# Designing a minibinder against a bacterial group 1 truncated hemoglobin

The target is a bacterial group 1 truncated hemoglobin, or possibly one domain of it.

Target sequence: MAEQTLYERLGGTYGIGGAVDVLVDRLFANVSVNANEGVHAHHGDPANAPGYKFLVTAWTIEATGGPKCYPGQDMTKAHDQLAITSDQFDAVAFEIAATLNFLGVPGPEHREFMEIIESYRSQVVQA

Starting minibinder: MRKSKKEEREEQLEKILKKIAEIAFDFGFFSNPDDKNKFVEAIKSDVDPELQEELIKIIDEFIEKFKSYPKKHRWLAFIELVIKLTELLRK

The two are predicted to dock like this:
């Protein structure tokens, strides 16, 4: 029997899109995440939210085993000008985990997604 | 060696996905009929002529969905678009 991808278990395109819709709004409102000045410059304009929802949804679809549709920069290049610290990465990871909890994502899917997020720490953290 | 058709299609996909990502930051982009025509021509110019008929069908479907979604969720139409374009250019 073929094993379902994490993409499928998270509800595919529309399940992931719904989760990212909530997540991006929470990230734009998160004071700890916005403490980084480069991040705040992007989040301070609410008009940027739909584009970020698109990019994060496409990234998540690809990262979880769905169609390889992400059109943005790789994580290293996307973050190389932001000087993100481990503590700042932790703030984002915390908000992601809190969003998954808020949405009732089951334990296995929650853990697997957070492992994917953690696997990108070395590409994102510069300090 | 010359690029394979598969490599050419991947380059085409990369170009159009980048254009789509840029437009997804501008929710007012399709306010005028002229904006639709510019979008269609930009995408067509980067894709093999043999795929044009199917490409146009995909774009027409995207436009219908974009108009039907509430403004705050129109970004979902772009997700459906990039998935379908990825399938077209990678088949």
């Amino acid at each position: 029997m073929a094993e379902q991808t994490l993409y499928e278990r998270l509800g595919g395109t529309y399940g992931i899109g719904g989760a990212v819709d909530v997540l991006v709004d929470r990230l734009f409102a998160n004071v700890s995440v916005n403490a980084n000045e480069g991040v705040h410059a992007h989040h301070g304009d609410p008009a940027n939210a739909p584009g970020y929802k698109f990019l994060v949804t496409a990234w998540t679809i690809e990262a979880t085993g769905g169609p390889k549709c992400y059109p943005g920069q790789d994580m290293t290049k996307a973050h190389d000008q932001l000087a993100i610290t481990s503590d700042q990465f932790d703030a984002v990871a915390f908000e992601i985990a809190a969003t998954l909890n808020f949405l009732g994502v089951p334990g296995p899917e929650h853990r697997e997604f957070m492992e994917i997020i953690e696997s990108y720490r070395s590409q994102v953290v510069q300090a | 060696m010359r690029k394979s058709k598969k490599e050419e299609r991947e380059e085409q996909l990369e170009k159009i996905l980048k254009k789509i990502a840029e437009i997804a930051f501008d929710f007012g982009f399709f306010s005028n009929p002229d904006d639709k025509n510019k979008f269609v021509e930009a995408i067509k110019s980067d894709v093999d002529p043999e795929l044009q008929e199917e490409l146009i069908k995909i774009i027409d479907e995207f436009i219908e969905k974009f108009k039907s979604y509430p403004k705050k969720h129109r970004w979902l139409a772009f997700i459906e678009l990039v998935i379908k374009l990825t399938e077209l250019l990678r088949k």

The structures and binding outcomes here are all in silico predictions from a model, not measurements.

## Trial 1: T86A

T86A is computed to be about neutral, so the starting design stays. The binder's Thr86, in helix 5, only grazes the target's loop residues Lys68 and Cys69, and alanine still grazes Lys68. The threonine's hydroxyl and methyl groups appear to contribute little in this design.

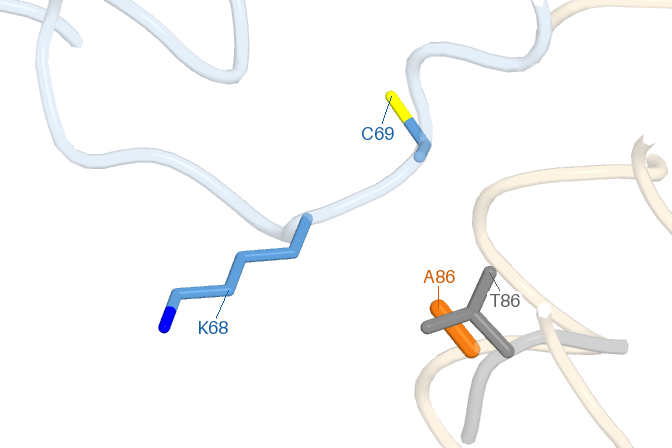
T86A near target Lys68 and Cys69, with the old side chain in gray, the new one in orange and target residues in blue. Only one of the repeated predictions is pictured each time, with dashes for its possible hydrogen bonds; a bond that most other predictions lack is treated as absent in the text.

## Trial 2: A21Y, A24N and I79F

Together, A21Y, A24N and I79F are predicted to destabilize the complex severely, and they are dropped. In the starting binder, Ala21 and Ala24 of helix 1 rest against target Pro71 and Phe54 respectively, while Ile79 of helix 5 meets target Phe54, Thr57 and Ala58. The variant cannot be placed reliably on the target. Every replacement is larger, so crowding is plausible, but no single change can be blamed.

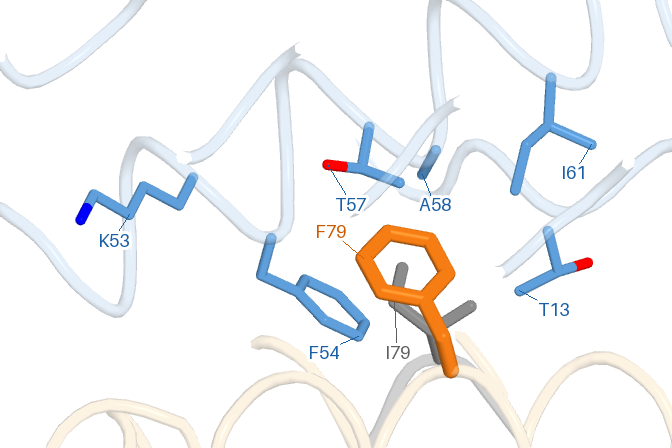
I79F among target residues including Phe54, Thr57, Ala58 and Ile61.

## Trial 3: W75Y, F78Y and E80Q

The helix 5 changes W75Y, F78Y and E80Q underperform badly in silico and are not kept. The binder's Trp75 spreads across target Gly17, Asp21, Pro50, Lys53, Phe54 and Thr57. Binder Phe78 also touches target Phe54, and binder Glu80 hydrogen-bonds to target Tyr14. No trustworthy pose emerges for the variant, so the cause is uncertain. One possibility is that the added hydroxyl at position 78 finds no partner in nonpolar surroundings.

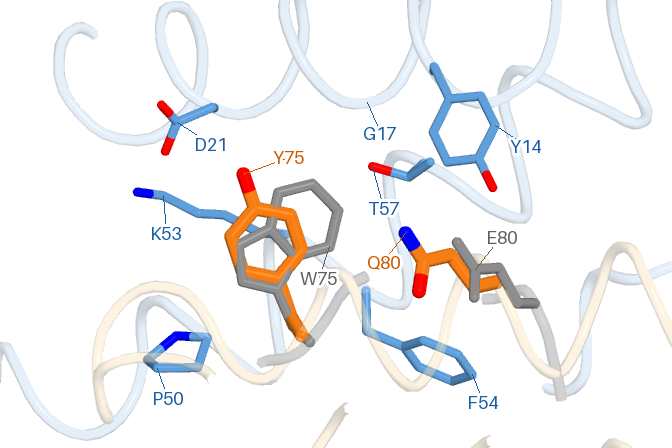
W75Y and E80Q, with target residues including Tyr14, Asp21, Lys53 and Phe54.

## Trial 4: F78L

F78L is expected to help binding, and the variant becomes the best design so far. Leucine keeps the contact that the binder's phenylalanine makes with target Phe54. New interactions appear in binder helix 1, where Ile20 reaches target Phe54 and Ala24 forms a backbone-to-backbone hydrogen bond with target Gly51. A reasonable inference is that the smaller, still hydrophobic side chain lets neighboring parts of the binder settle around the target's ring.

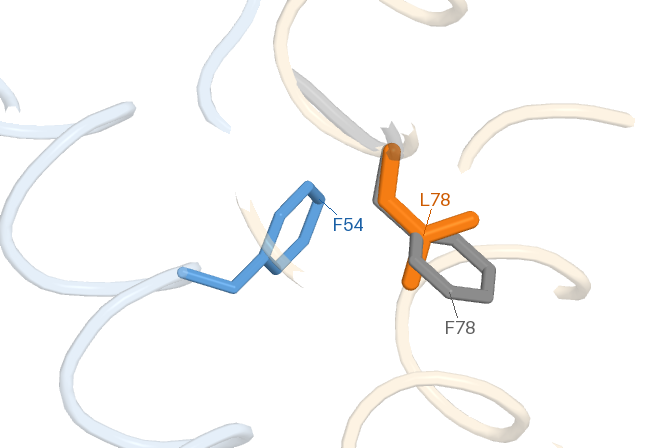
F78L beside target Phe54.

## Trial 5: F25I, K65M and R90M

Combining F25I, K65M and R90M is computed to be strongly unfavorable, so the F78L design stands. In binder helix 1, Phe25 lies against target Gly51, Tyr52 and Leu55, whereas isoleucine only brushes Leu55. The methionines give up binder Lys65's faint contact with target Tyr14 and binder Arg90's hydrogen bond to the backbone of target Lys68.

Binder Thr86 picks up a bond to that backbone, but the one between binder Ala24 and target Gly51 disappears. Losing the broad aromatic face at position 25 is a likely cost, though it is not tested alone.

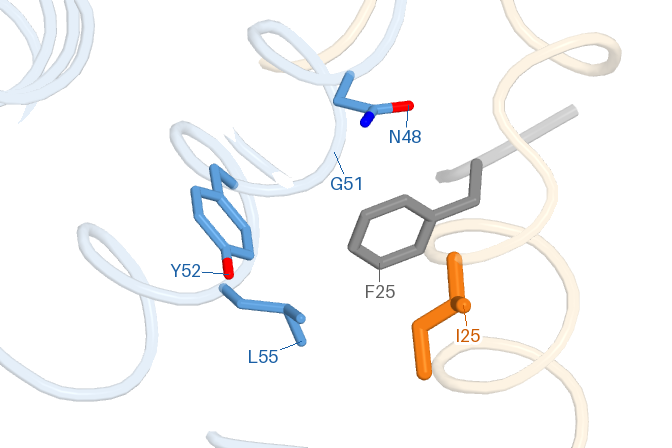
F25I near target Asn48, Gly51, Tyr52 and Leu55.

## Trial 6: F25Y, F27Y and I83W

F25Y, F27Y and I83W are jointly expected to hurt a great deal, and none is carried forward. The binder's Tyr25 keeps target Leu55 but loses Gly51 and Tyr52, and binder His73 loses a hydrogen bond to target Asp21. The other replacements touch more of the target: Tyr27 in helix 2 adds target Pro50 to Ala47, and Trp83 in helix 5 adds target Pro67 and Cys69 to Thr13. Wider contact need not mean a better fit, and the extra bulk may keep the binder from seating well.

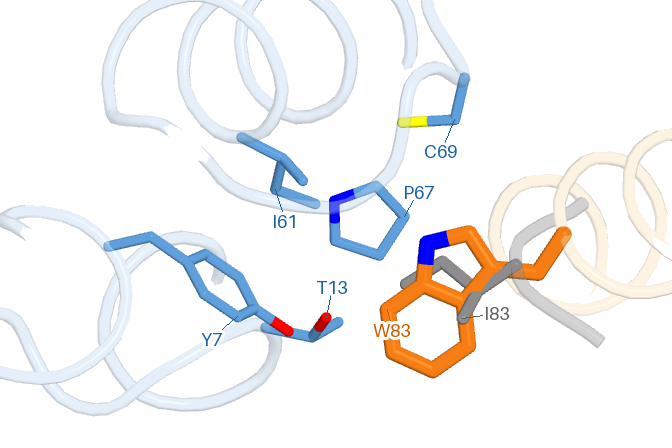
I83W among target Tyr7, Thr13, Ile61, Pro67 and Cys69.

## Trial 7: L76Q

With L76Q, predicted binding is essentially unchanged, and the F78L design remains the best so far. The binder's Leu76, in helix 5, just reaches target Gly17, and glutamine finds no lasting partner. Elsewhere, binder Ile83 gains target Ile61, Pro67 and Cys69, while binder His73 loses its hydrogen bond to target Asp21. These shifts may offset each other, or may simply matter little.

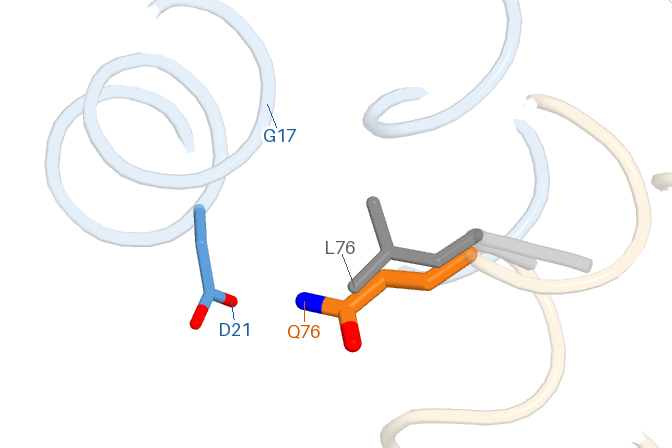
L76Q near target Gly17 and Asp21.

## Trial 8: L76I, I79A and I83V

A variant with L76I, I79A and I83V outperforms the best design so far in silico, and all three changes are carried forward. Along binder helix 5, position 76 trades a light touch on target Gly17 for one on Tyr14. Ala79 keeps target Phe54 while releasing Thr57 and Ala58, and Val83 meets target Ile61 instead of Thr13.

Binder Phe25 now reaches target Asn48, and binder Thr86 and Glu87 both reach target Pro67. Smaller side chains at 79 and 83 may let the helix lie closer to the target, although the credit belongs to the set.

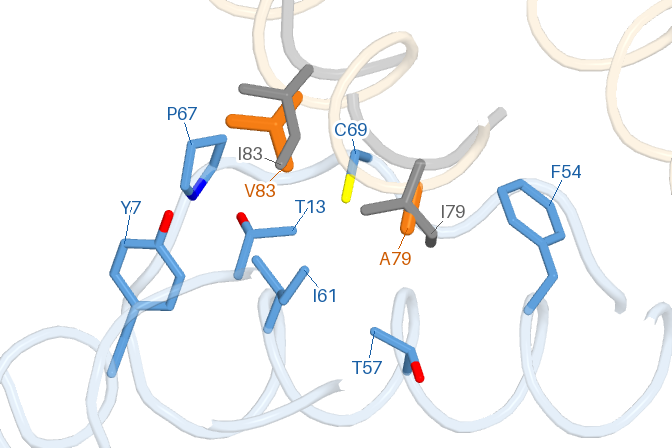
I79A and I83V, with target residues including Thr13, Phe54, Thr57 and Ile61.

## Trial 9: K72R

K72R neither helps nor hurts appreciably in silico, and it is not kept. Position 72 lies in the binder loop before helix 5, and in this design neither lysine nor arginine makes a persistent contact with the target. The swap preserves the positive charge, which fits the flat result.

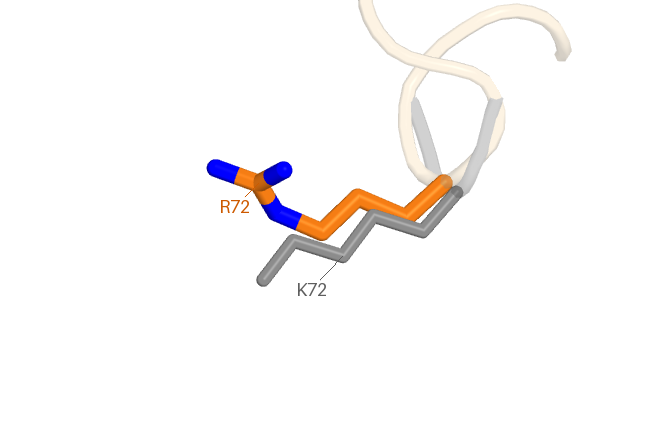
K72R, with no target residue close enough to be drawn.

## Trial 10: I20F, A24L and T86F

The combination of I20F, A24L and T86F is predicted to be highly destabilizing to the complex and is set aside. Beforehand, binder Ile20 and Ala24 both sit against target Phe54, the backbone of Ala24 bonds to target Gly51, and binder Thr86 rests on target Pro67. The variant has no dependable pose. As in trial 2, larger side chains are placed where the surfaces already meet, so they may simply not fit.

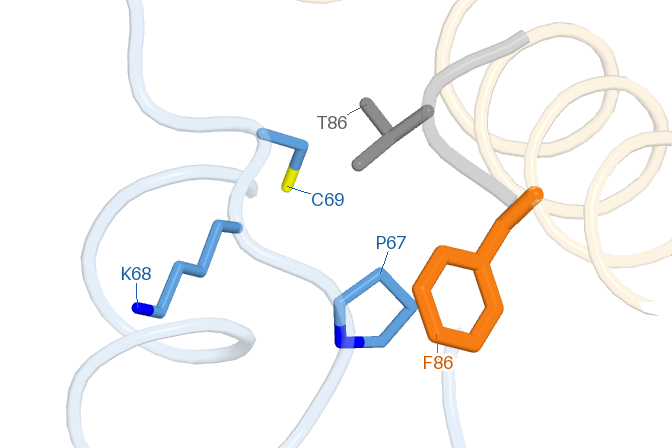
T86F beside target Pro67, Lys68 and Cys69.

## Trial 11: I76W, V83T and T86L

I76W, V83T and T86L together underperform by a wide margin in silico, leaving the trial 8 design in place. In that binder, Ile76 skims target Tyr14, Val83 contacts target Ile61, and Thr86 contacts target Pro67. How the variant would sit is unresolved. Added bulk at 76 or 86 could interfere, as could a polar hydroxyl at 83 facing the target's nonpolar Ile61.

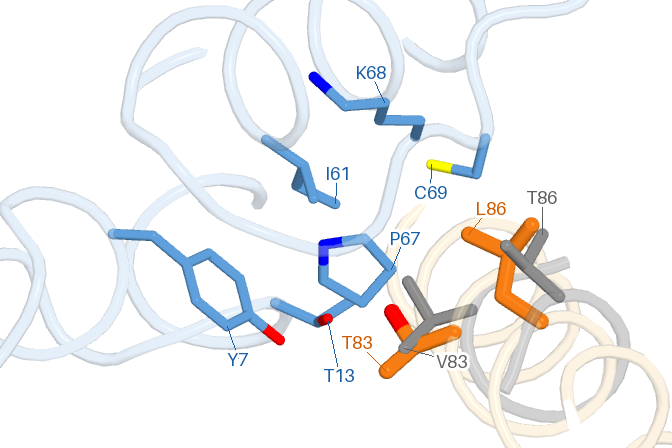
V83T and T86L laid onto the earlier design's pose, with target residues including Ile61, Pro67, Lys68 and Cys69.

## Trial 12: F30R

On its own, F30R is expected to hurt binding substantially, so phenylalanine stays. Phe30, in binder helix 2, rests against target Pro50, and arginine makes no sustained contact. The loss spreads to binder helix 1: Ala24 no longer bonds to target Gly51, and Phe25 leaves target Asn48 and Tyr52. Binder Arg90 gains contact with target Lys68, which does not compensate. Aromatic rings pair well with proline, and this pairing may help hold the adjoining part of the binder in position.

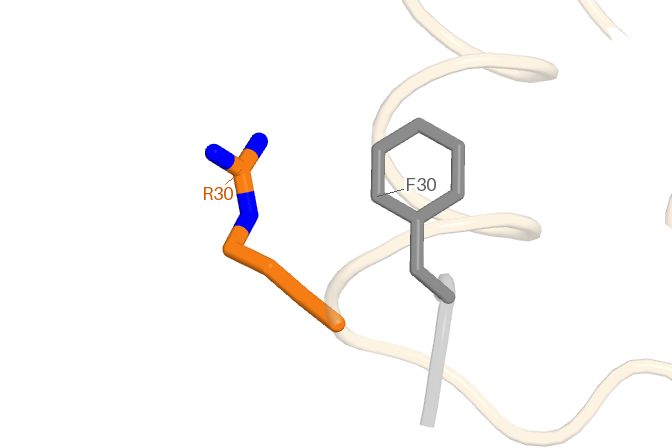
F30R, with the old binder laid onto the new pose and no target residue near enough to be drawn.

## Trial 13: T86D

T86D is computed to be very unfavorable and is discarded. The binder's aspartate still touches target Pro67, as threonine does, so the local contacts do not explain the result. Farther away, binder Ala24 and Phe25 lose the same interactions as in trial 12. Since alanine is tolerated here in the starting design, the trouble probably lies in the added charge, which is costly to shield from water beside a proline.

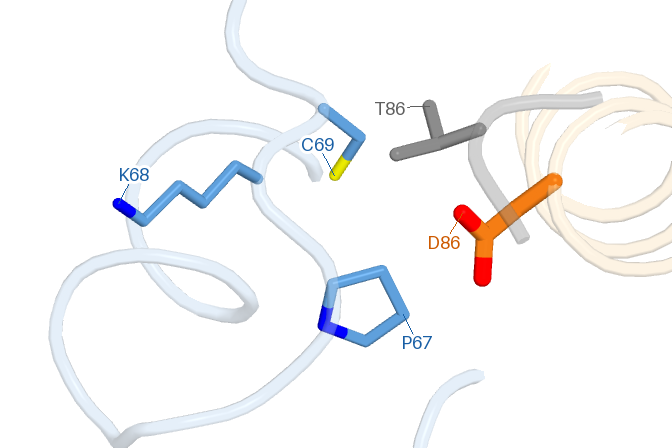
T86D near target Pro67, Lys68 and Cys69.

## Trial 14: F30A, L78F and E87Q

Taken together, F30A, L78F and E87Q are predicted to destabilize the complex greatly, and the trial 8 design stands. The binder's Ala30 does not reach target Pro50, while Phe78 keeps target Phe54 and Gln87 keeps target Pro67. Binder Ala24 again loses its bond to target Gly51, and binder Phe25 loses target Asn48 and Tyr52. This variant both removes the ring at position 30 and reverses the change from trial 4, so either could contribute.

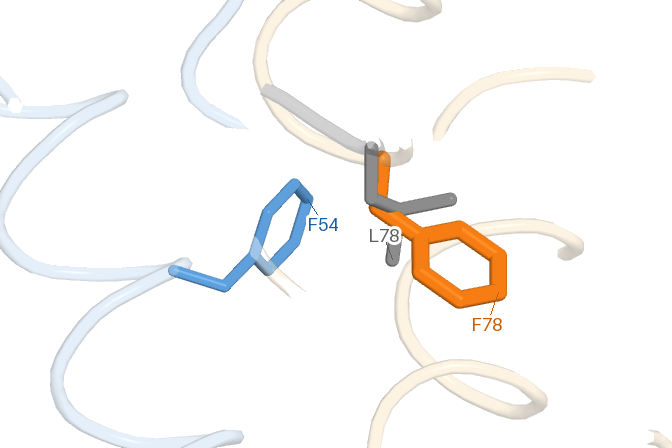
L78F beside target Phe54.

## Trial 15: A24R, Y69H and R90E

The set A24R, Y69H and R90E underperforms in silico and is not adopted. The binder's Arg24 keeps neither alanine's contact with target Phe54 nor its backbone bond to target Gly51. Binder Phe25 shifts onto target Phe54, leaving Asn48, Tyr52 and Leu55. In the binder loop, His69 loses tyrosine's slight contact with target Tyr14, and near the end of the chain Glu90 grazes target Lys68 without arginine's hydrogen bond. The rearrangement suggests that a long, charged side chain fits poorly at 24, though the changes are not separated.

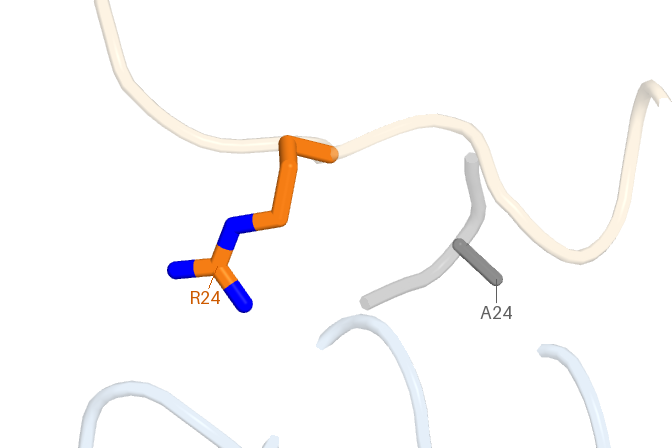
A24R, with the old binder laid onto the new pose and no target residue within drawing range.

## Trial 16: R90I

R90I leaves the predicted stability of the complex about the same, and arginine is retained. Isoleucine has no side-chain donor to replace the hydrogen bond from binder Arg90 to the backbone of target Lys68, and it makes no regular contact. That bond therefore looks dispensable, and its loss is unlikely to account for trials 5 and 15.

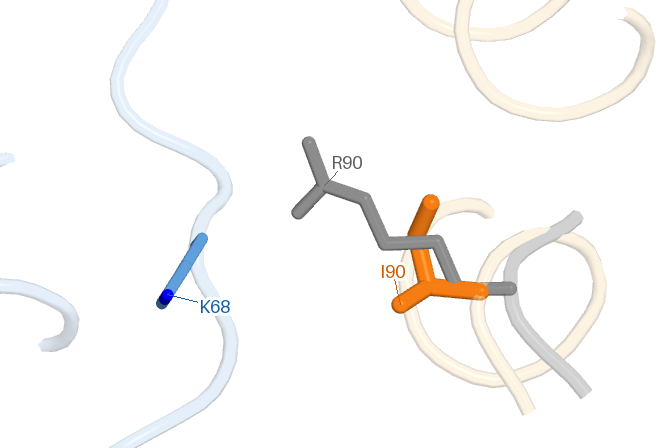
R90I near target Lys68.

## Trial 17: Y69W

Y69W is expected to make little difference and is not carried forward. The larger indole ring in the binder loop turns a glancing contact with target Tyr14 into a fuller one. The contacts do not show why this brings no benefit.

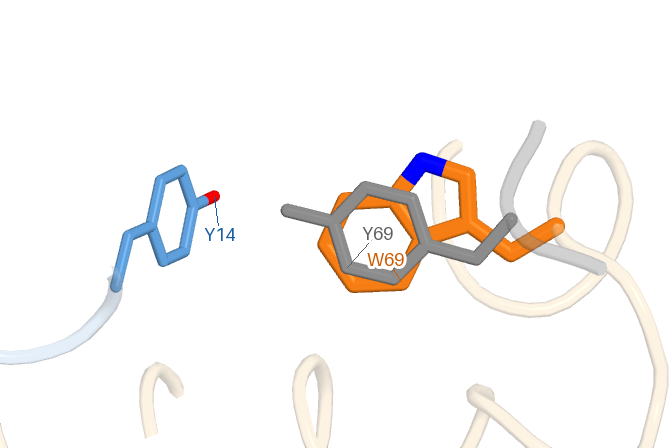
Y69W beside target Tyr14.

## Trial 18: E14Q, A42K and W75H

E14Q, A42K and W75H together are predicted to stabilize the complex, making this variant the best design so far. Binder positions 14 and 42, in helices 1 and 3, have no stable target contact before or after. The binder's His75 gives up tryptophan's contacts with target Pro50 and Thr57, keeps Asp21, Lys53 and Phe54, and hydrogen-bonds to the backbone of target Gly17.

In the adjacent binder loop, Lys72 now forms salt bridges with target Asp21 and Asp25, and Tyr69 settles against target Tyr14. Binder Thr86 loses target Pro67. The smaller, polar histidine may let the loop approach the target's aspartates. However, the other two changes make the binder more positive, which could also help.

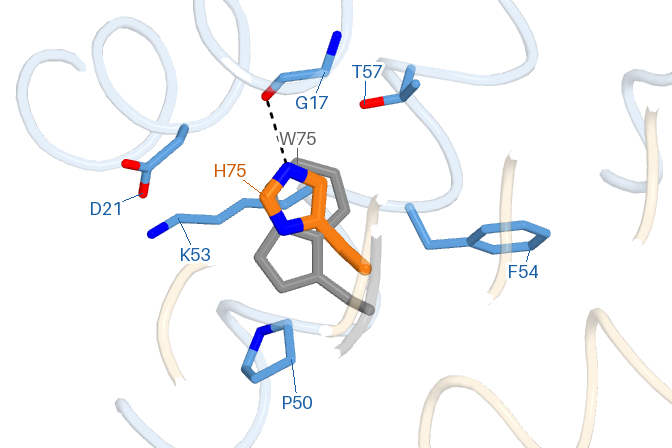
W75H among target Gly17, Asp21, Pro50, Lys53, Phe54 and Thr57.

## Trial 19: F30P, K72R and H73Y

F30P, K72R and H73Y are computed to be unfavorable as a group and are dropped. The binder's Pro30 loses target Pro50. Binder Lys72 pairs with target Asp21 and Asp25 despite the like charge of target Lys53 nearby, whereas arginine only brushes Asp21 and Lys53. Binder Tyr73 keeps histidine's contact with target Asp21.

Elsewhere in the binder, His75 gains packing against target Gly17, but Tyr69 leaves target Tyr14 and Ala79 leaves target Phe54. K72R is neutral in trial 9, where there are no salt bridges to lose. Here their loss may matter, as may the missing ring at position 30.

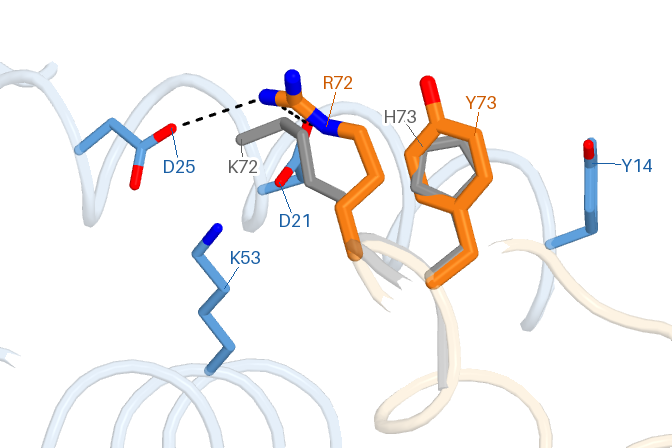
K72R and H73Y near target Tyr14, Asp21, Asp25 and Lys53.

## The final design

The best design overall comes from trial 18 and carries E14Q, A42K, W75H, L76I, F78L, I79A and I83V. It far outperforms the starting binder in silico, and its interface is predicted with confidence.

Final sequence: MRKSKKEEREEQLQKILKKIAEIAFDFGFFSNPDDKNKFVEKIKSDVDPELQEELIKIIDEFIEKFKSYPKKHRHIALAELVVKLTELLRK

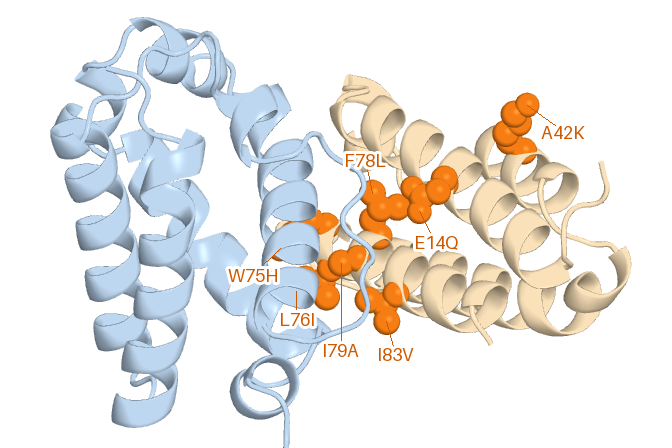
The whole final complex, with the target in pale blue, the binder in pale orange and the side chains that differ from the start as orange spheres.

## What this target wants from a binder

The predictions favor compact, nonpolar side chains around target Phe54, supplied by binder Ile20, Ala24, Leu78, Ala79 and Val82, with Val83 nearby against target Ile61 and Pro67. The preference for leucine over phenylalanine at 78 is the only gain shown by a single change. Variants that enlarge binder positions 20, 21, 24, 79 or 83 all fare worse, though always alongside other changes.

Phenylalanine is favored at binder position 30, against target Pro50, and at 25, against target Asn48, Gly51, Tyr52 and Leu55. Every variant replacing either ring is predicted to bind less well, with the more direct evidence at 30.

At the polar edge, the best design pairs binder Lys72 with target Asp21 and Asp25, and binder His75 with the backbone of target Gly17. That arrangement is supported as a whole rather than residue by residue.

Binder positions 69, 76 and 90 each tolerate a substitution with little predicted effect, and position 86 accepts alanine in the starting design. The clearest changes to avoid, according to the predictions, are arginine at 30 and aspartate at 86, each of which introduces a charge where the binder meets a target proline.